A leucine on a loop of the target, flanked by glycines, sits in the middle of the site that the starting nanobody covers. The target is a WGR domain-containing protein from an unclassified Hyphomicrobiales bacterium, and the sequence may represent just one domain.

Target sequence: MADEFVIESRTANTIKVRHLAHGHRYTFHVKTEASRRILRVGLGQRNRKASLPITAFETAARTFAEREARKAGLID

Starting nanobody: QVQLVESGGGLVQAGGSLRLSCAASGRTSSISIMGWFRQAPGKEREIVGAIDLDDGDTYYADSVRGRVTISRDYAQNTVYLQMNSLKPEDTAVYYCAAERESGDYSNVFGIDMDYWGQGTQVTVSS

Predicted complex (target, then binder):
Amino acid sequence: MADEFVIESRTANTIKVRHLAHGHRYTFHVKTEASRRILRVGLGQRNRKASLPITAFETAARTFAEREARKAGLID
Amino acid sequence: QVQLVESGGGLVQAGGSLRLSCAASGRTSSISIMGWFRQAPGKEREIVGAIDLDDGDTYYADSVRGRVTISRDYAQNTVYLQMNSLKPEDTAVYYCAAERESGDYSNVFGIDMDYWGQGTQVTVSS
């Protein structure tokens, strides 16, 4: 959980996270849809030297980002 | 829902430059990422680069890094691919593609984007 990702940056509209072991970076933008604030996938940055592709951790990255964004009051 | 139209393809000599344009129309407010892909004869389609429409971050494939630039006309729904120092191996059909807000990284770094243009031919002669 906390050992898998770190928050690299967080603003009111964007949260960026990095996978600790593989170094891939994942970007999520806060958007309002149907009166709910949600995270939308932005453009990530793959670590070209990682043994697993950026797509290998996308679900885990979203879960981590959503939990952290909710704790910070950025999404519902 | 979203239509993408590429333009700017053609024949160019090795070492030359070419600028491709992709005009988006329709429900463009739902698009979050736009990208350029290419497919050479006998090869699989590959990403050339992409741009995040919210923050302007870009990605470029290793095969073209340093030779291409993706930019956006902020006042219009148009994305550009500037290609410099063109080589015969850059010969391909180039496609503009777009991903909806609910997409994932598998689509952007694969070939399963939500919307595709019809493609424009780029031919680089030696």

Every structure and outcome here comes from computation, and none from measurement. Numbering runs sequentially along each chain, without an antibody scheme.

That leucine, L43, rests against binder I33 in CDR1 and A50 and D52 in CDR2. The starting nanobody serves as the current lead until a design improves on it, and only then are swaps kept.

## Design 1: S32W/D52R/F109M

Binder S32 grazes target V41, D52 hydrogen-bonds to target H29 and the L43 backbone, and F109 in CDR3 leans on target I54. Together, these swaps are predicted to strongly disfavor binding. No reliable pose emerges. Arginine probably cannot replace aspartate as a short hydrogen-bond acceptor, though any of the swaps could be responsible.

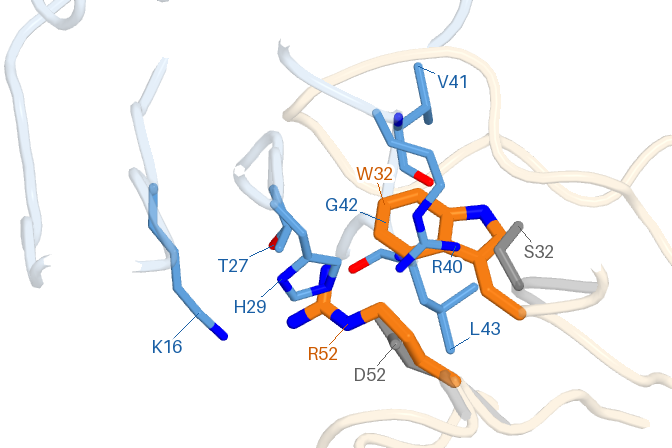
D52R and S32W laid onto the earlier pose near target H29, V41 and L43, with old side chains gray, new ones orange and target residues blue. Here and below, any dashes link polar atoms that lie close in one sampled model; only those that persist from model to model count as bonds in the text.

## Design 2: Y59W

Binder Y59 in CDR2 lies against target R46 and hydrogen-bonds to it. With Y59W, the modelled association is on par with the current lead. Tryptophan only brushes target L43, Q45 and R46, suggesting that the hydrogen bond is dispensable. Tyrosine stays.

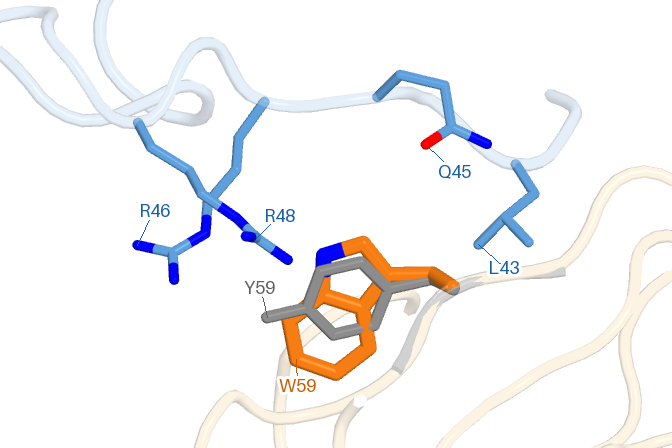
Y59W beside target L43, Q45 and R46.

## Design 3: I33E/E101Q/S106H

Binder I33 covers target G42 and L43. In CDR3, E101 meets target R40 and S106 skims target E58. The short version of the prediction: likely much worse binding. The binder cannot be placed with confidence. A charge against the target's leucine is a plausible cause, but I33E is not tested alone.

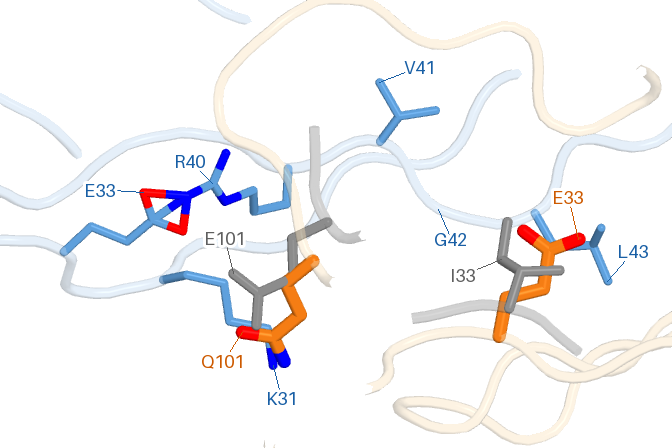
E101Q and I33E near target R40, G42 and L43.

## Design 4: Y105W

Binder Y105 in CDR3 rests on E58 in the target's helix. If Y105W is introduced, the computed verdict is severe impairment. There is no dependable pose to inspect, but the larger ring may not fit beside the helix.

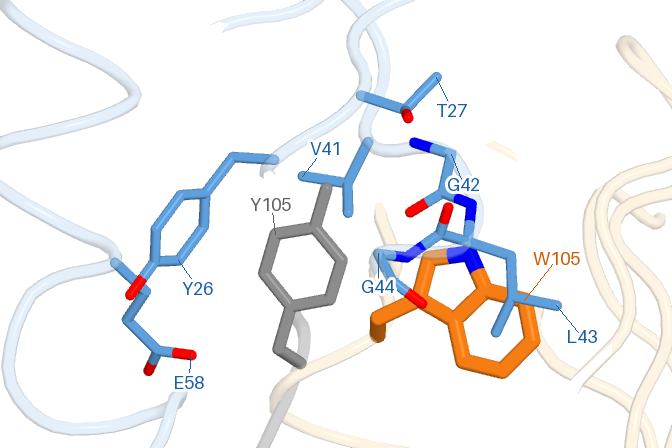
Y105W laid onto the earlier pose near target V41, L43 and E58.

## Design 5: E101G

Binder E101 touches target R40 but also sits near target E33, another acid. E101G gives a much better predicted binder and becomes the current lead. Glycine makes only faint contact with target R40 and V41, while binder V108 now reaches target L43. Relief of charge repulsion, extra room and a more flexible CDR3 could all contribute.

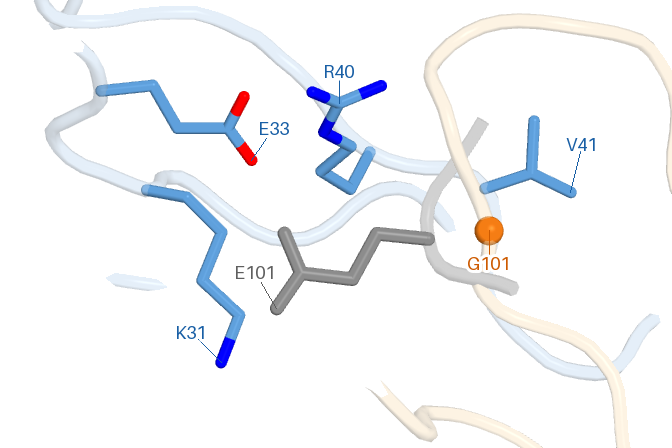
E101G near target E33, R40 and V41.

## Design 6: D57V/G101A

Binder D57 in CDR2 forms a salt bridge with target K16, and G101 lies lightly against target R40 and V41. These swaps are expected to heavily disfavor binding. No convincing pose results. Valine cannot keep the salt bridge and alanine may constrain CDR3, but their effects cannot be separated.

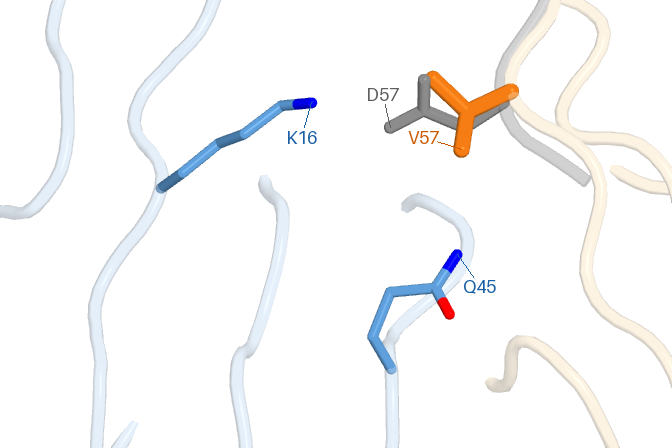
D57V laid onto the earlier pose beside target K16 and Q45.

## Design 7: D57I

Here binder D57, the partner of target K16, changes alone. For the binder carrying D57I, predicted association is strongly disfavored relative to the current lead. Isoleucine settles against target Q45, and binder framework residue D62 gains a salt bridge to target R46. Apparently neither makes up for the lost pairing with K16.

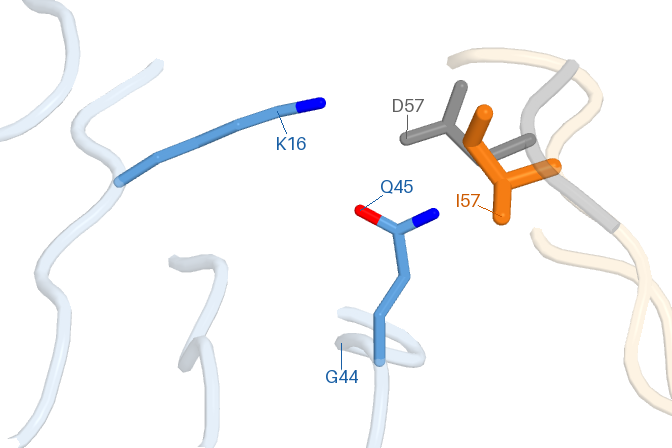
D57I beside target K16, G44 and Q45.

## Design 8: F109Y/G110Q

In CDR3, binder F109 contacts target G44 and I54, while G110 has no stable partner. In short, the model points to better binding, and this becomes the current lead.

Y109 keeps those contacts, reaches target R46 and hydrogen-bonds to the G44 backbone. Q110 meets target T55, and the backbone of binder D104 bonds to target R62. Broader coverage of the loop and helix probably helps, though neither swap can be credited alone.

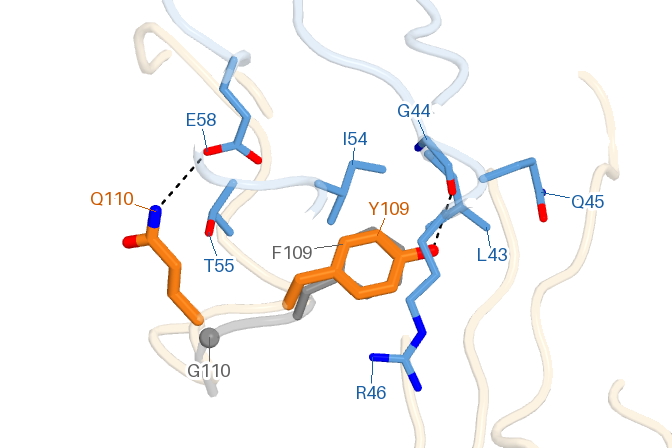
F109Y/G110Q near target G44, R46, I54 and T55.

## Design 9: I31R/D57E/V108M

Binder I31 in CDR1 makes no lasting contact, D57 pairs with target K16, and V108 sits on target L43. With these swaps, the predicted verdict is major impairment.

The pose shifts. E57 hydrogen-bonds to target Q45 instead of pairing with K16, R31 just reaches target R40, and M108 only skims target G42 and L43. Binder T58 and Y59 lose their hydrogen bonds to target Q45 and R46. Length may matter as well as charge at position 57, although the other swaps cloud that reading.

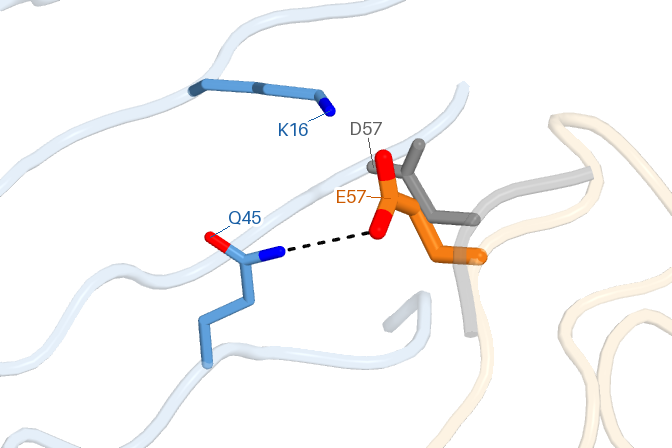
D57E beside target K16 and Q45.

## Design 10: Y105Q

Binder Y105 still leans on target E58. Y105Q brings essentially no change in predicted binding and is not kept. Glutamine holds the same contact, although binder D104 loses its backbone bond to target R62. An aromatic ring seems unnecessary here.

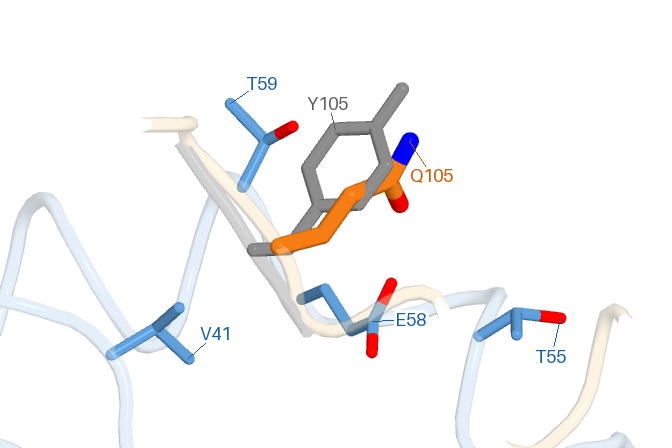
Y105Q near target V41, T55 and E58.

## Design 11: Y105K/Y109W

Binder Y105 touches target E58, and Y109 nestles among target G44, R46 and I54. This pair of swaps is computed to sharply disfavor binding. No trustworthy pose is found. Lysine might be expected to suit a nearby glutamate, which casts suspicion on the bulky tryptophan, but neither swap is isolated.

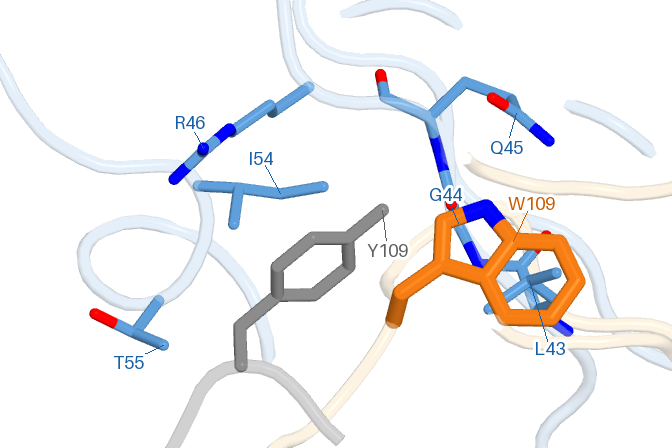
Y109W laid onto the earlier pose near target G44, R46 and I54.

## Design 12: G103V/Y109F

The backbone of binder G103 in CDR3 hydrogen-bonds to target R62, and Y109 bonds to the backbone of target G44. With G103V/Y109F, modelled association falls far below that of the current lead.

V103 merely brushes target V41 and R62, F109 has no consistent contact, and binder Q110 leaves target T55. Binder Y105 now engages target Y26 and T27, while binder D104 approaches the like-charged target E58. CDR3 appears to have rearranged unfavorably.

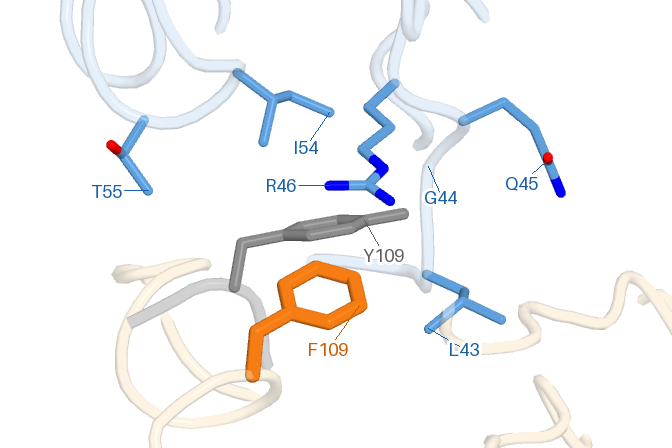
Y109F with target G44, R46 and I54.

## Design 13: D54Q

Binder D54 in CDR2 lies against target H29 and forms a salt bridge with target K31. The short version for D54Q: much worse binding is expected. Glutamine keeps the H29 contact and hydrogen-bonds to K31, while binder D104 loses its bond to target R62. A neutral hydrogen bond seems a poor substitute for the charge pair.

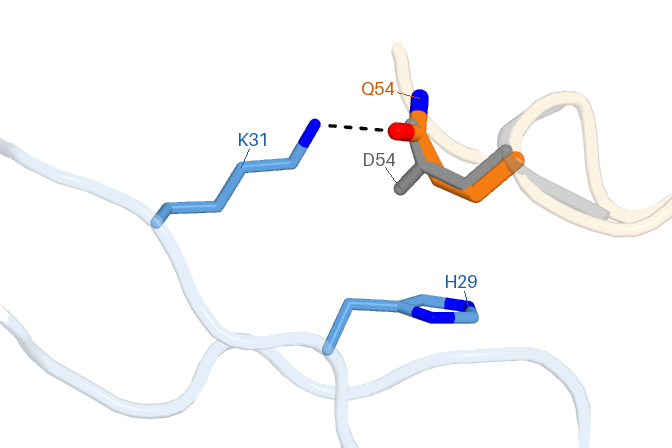
D54Q beside target H29 and K31.

## Design 14: G103V/Y105Q/Y109F

Binder G103 bonds to target R62, Y105 rests on target E58, and Y109 engages target G44, R46 and I54. If all three swaps are introduced, the computed verdict is improvement, making this the current lead.

F109 holds the same neighbors without the hydrogen bond. V103 lightly touches target I38 through V41 and R62, and Q105 grazes target V41 and E58. Binder S102 gains a backbone-to-backbone hydrogen bond with target V41, and the backbone of binder S106 bonds to E58.

Only Y105Q separates this from design 12, so a swap that is neutral alone matters greatly in this company. Removing the ring may keep CDR3 from straying toward target Y26 and T27.

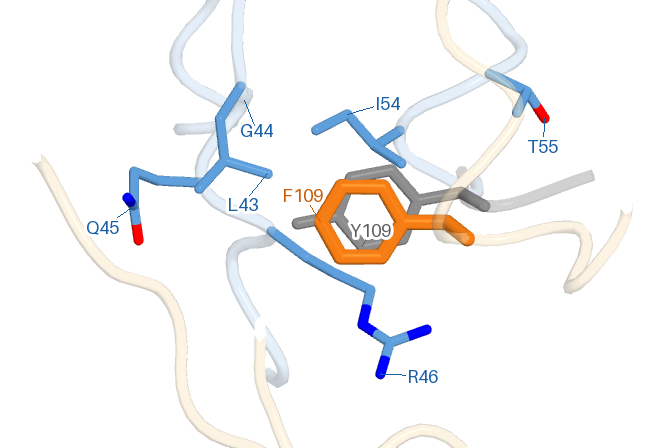
Y109F with target G44, R46, I54 and T55.

## Design 15: G101F/V103L

Binder G101 and V103 both sit lightly on the target strand around R40. G101F/V103L gives a far worse predicted binder. F101 presses on target K31 and R40, and the L103 backbone bonds to target R62. However, binder S102 loses its bond to target V41, and binder I33 leaves target G42. The added bulk may pry CDR3 off the strand.

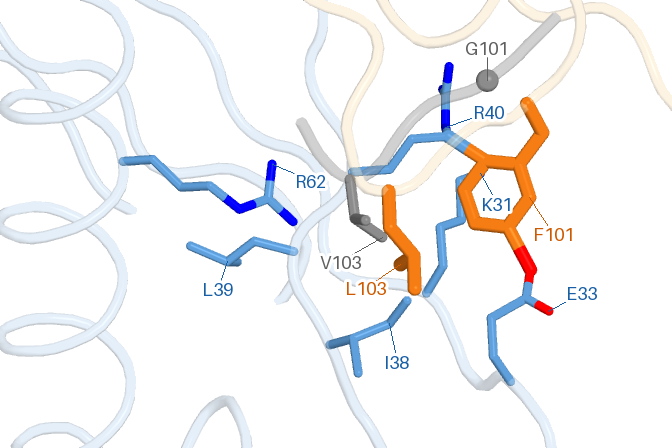
V103L and G101F near target K31, R40 and R62.

## Design 16: I33W/D54Y/D104W

Binder I33 covers target G42 and L43, D54 pairs with target K31, and D104 skims target V41 and R62. These swaps are predicted to greatly disfavor binding.

The binder shifts. W33 retains the isoleucine's partners, Y54 touches K31 without a salt bridge, and W104 grazes R62. Binder D55, Y59 and S102 give up contacts with target H29, R46 and V41, respectively. Bulk and lost charge are both plausible causes.

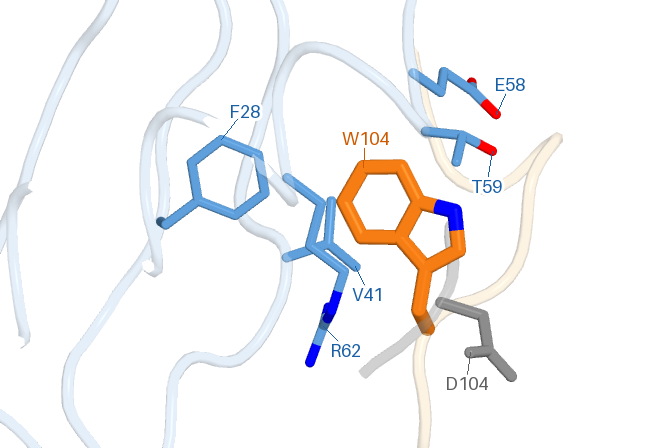
D104W near target V41, E58 and R62.

## What the target wants

The best design overall is design 14, whose predicted binding is far better than the starting nanobody's. It carries E101G/G103V/Y105Q/G110Q, with position 109 back to phenylalanine.

Final sequence: QVQLVESGGGLVQAGGSLRLSCAASGRTSSISIMGWFRQAPGKEREIVGAIDLDDGDTYYADSVRGRVTISRDYAQNTVYLQMNSLKPEDTAVYYCAAERGSVDQSNVFQIDMDYWGQGTQVTVSS

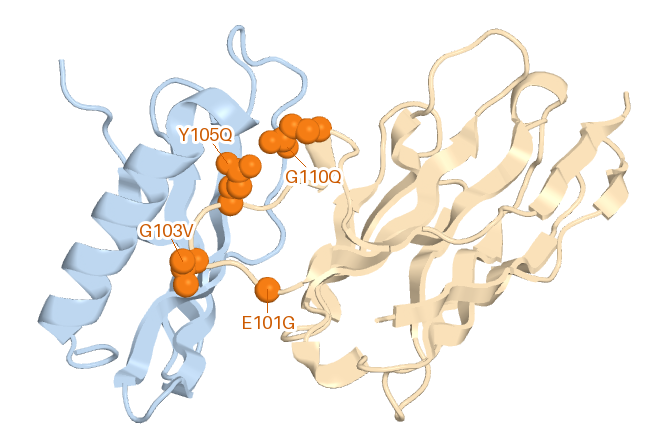
The whole final complex, with the target pale blue, the binder pale orange and side chains that differ from the start as orange spheres.

The predictions favor compact nonpolar residues around target L43, supplied by binder I33, A50 and V108. They also favor an acidic CDR2, with D52 bonding to target H29 and the L43 backbone, D54 pairing with target K31, and D55 and D57 with target K16. The evidence is firmest for D54 and D57, where single neutral swaps are very costly. Binder position 59 accepts tyrosine or tryptophan.

In CDR3, the predictions favor glycine at 101, phenylalanine or tyrosine at 109 against target I54, and glutamine at 110 against target T55. Valine at 103 with phenylalanine at 109 is favored only alongside glutamine at 105, so this loop is best judged as a unit. The models argue against removing CDR2's charges, placing an acid at 101 or putting tryptophan at 105. Less certainly, since those swaps come in groups, they also disfavor charge or bulk at binder position 33 and larger side chains at 101, 103 and 109.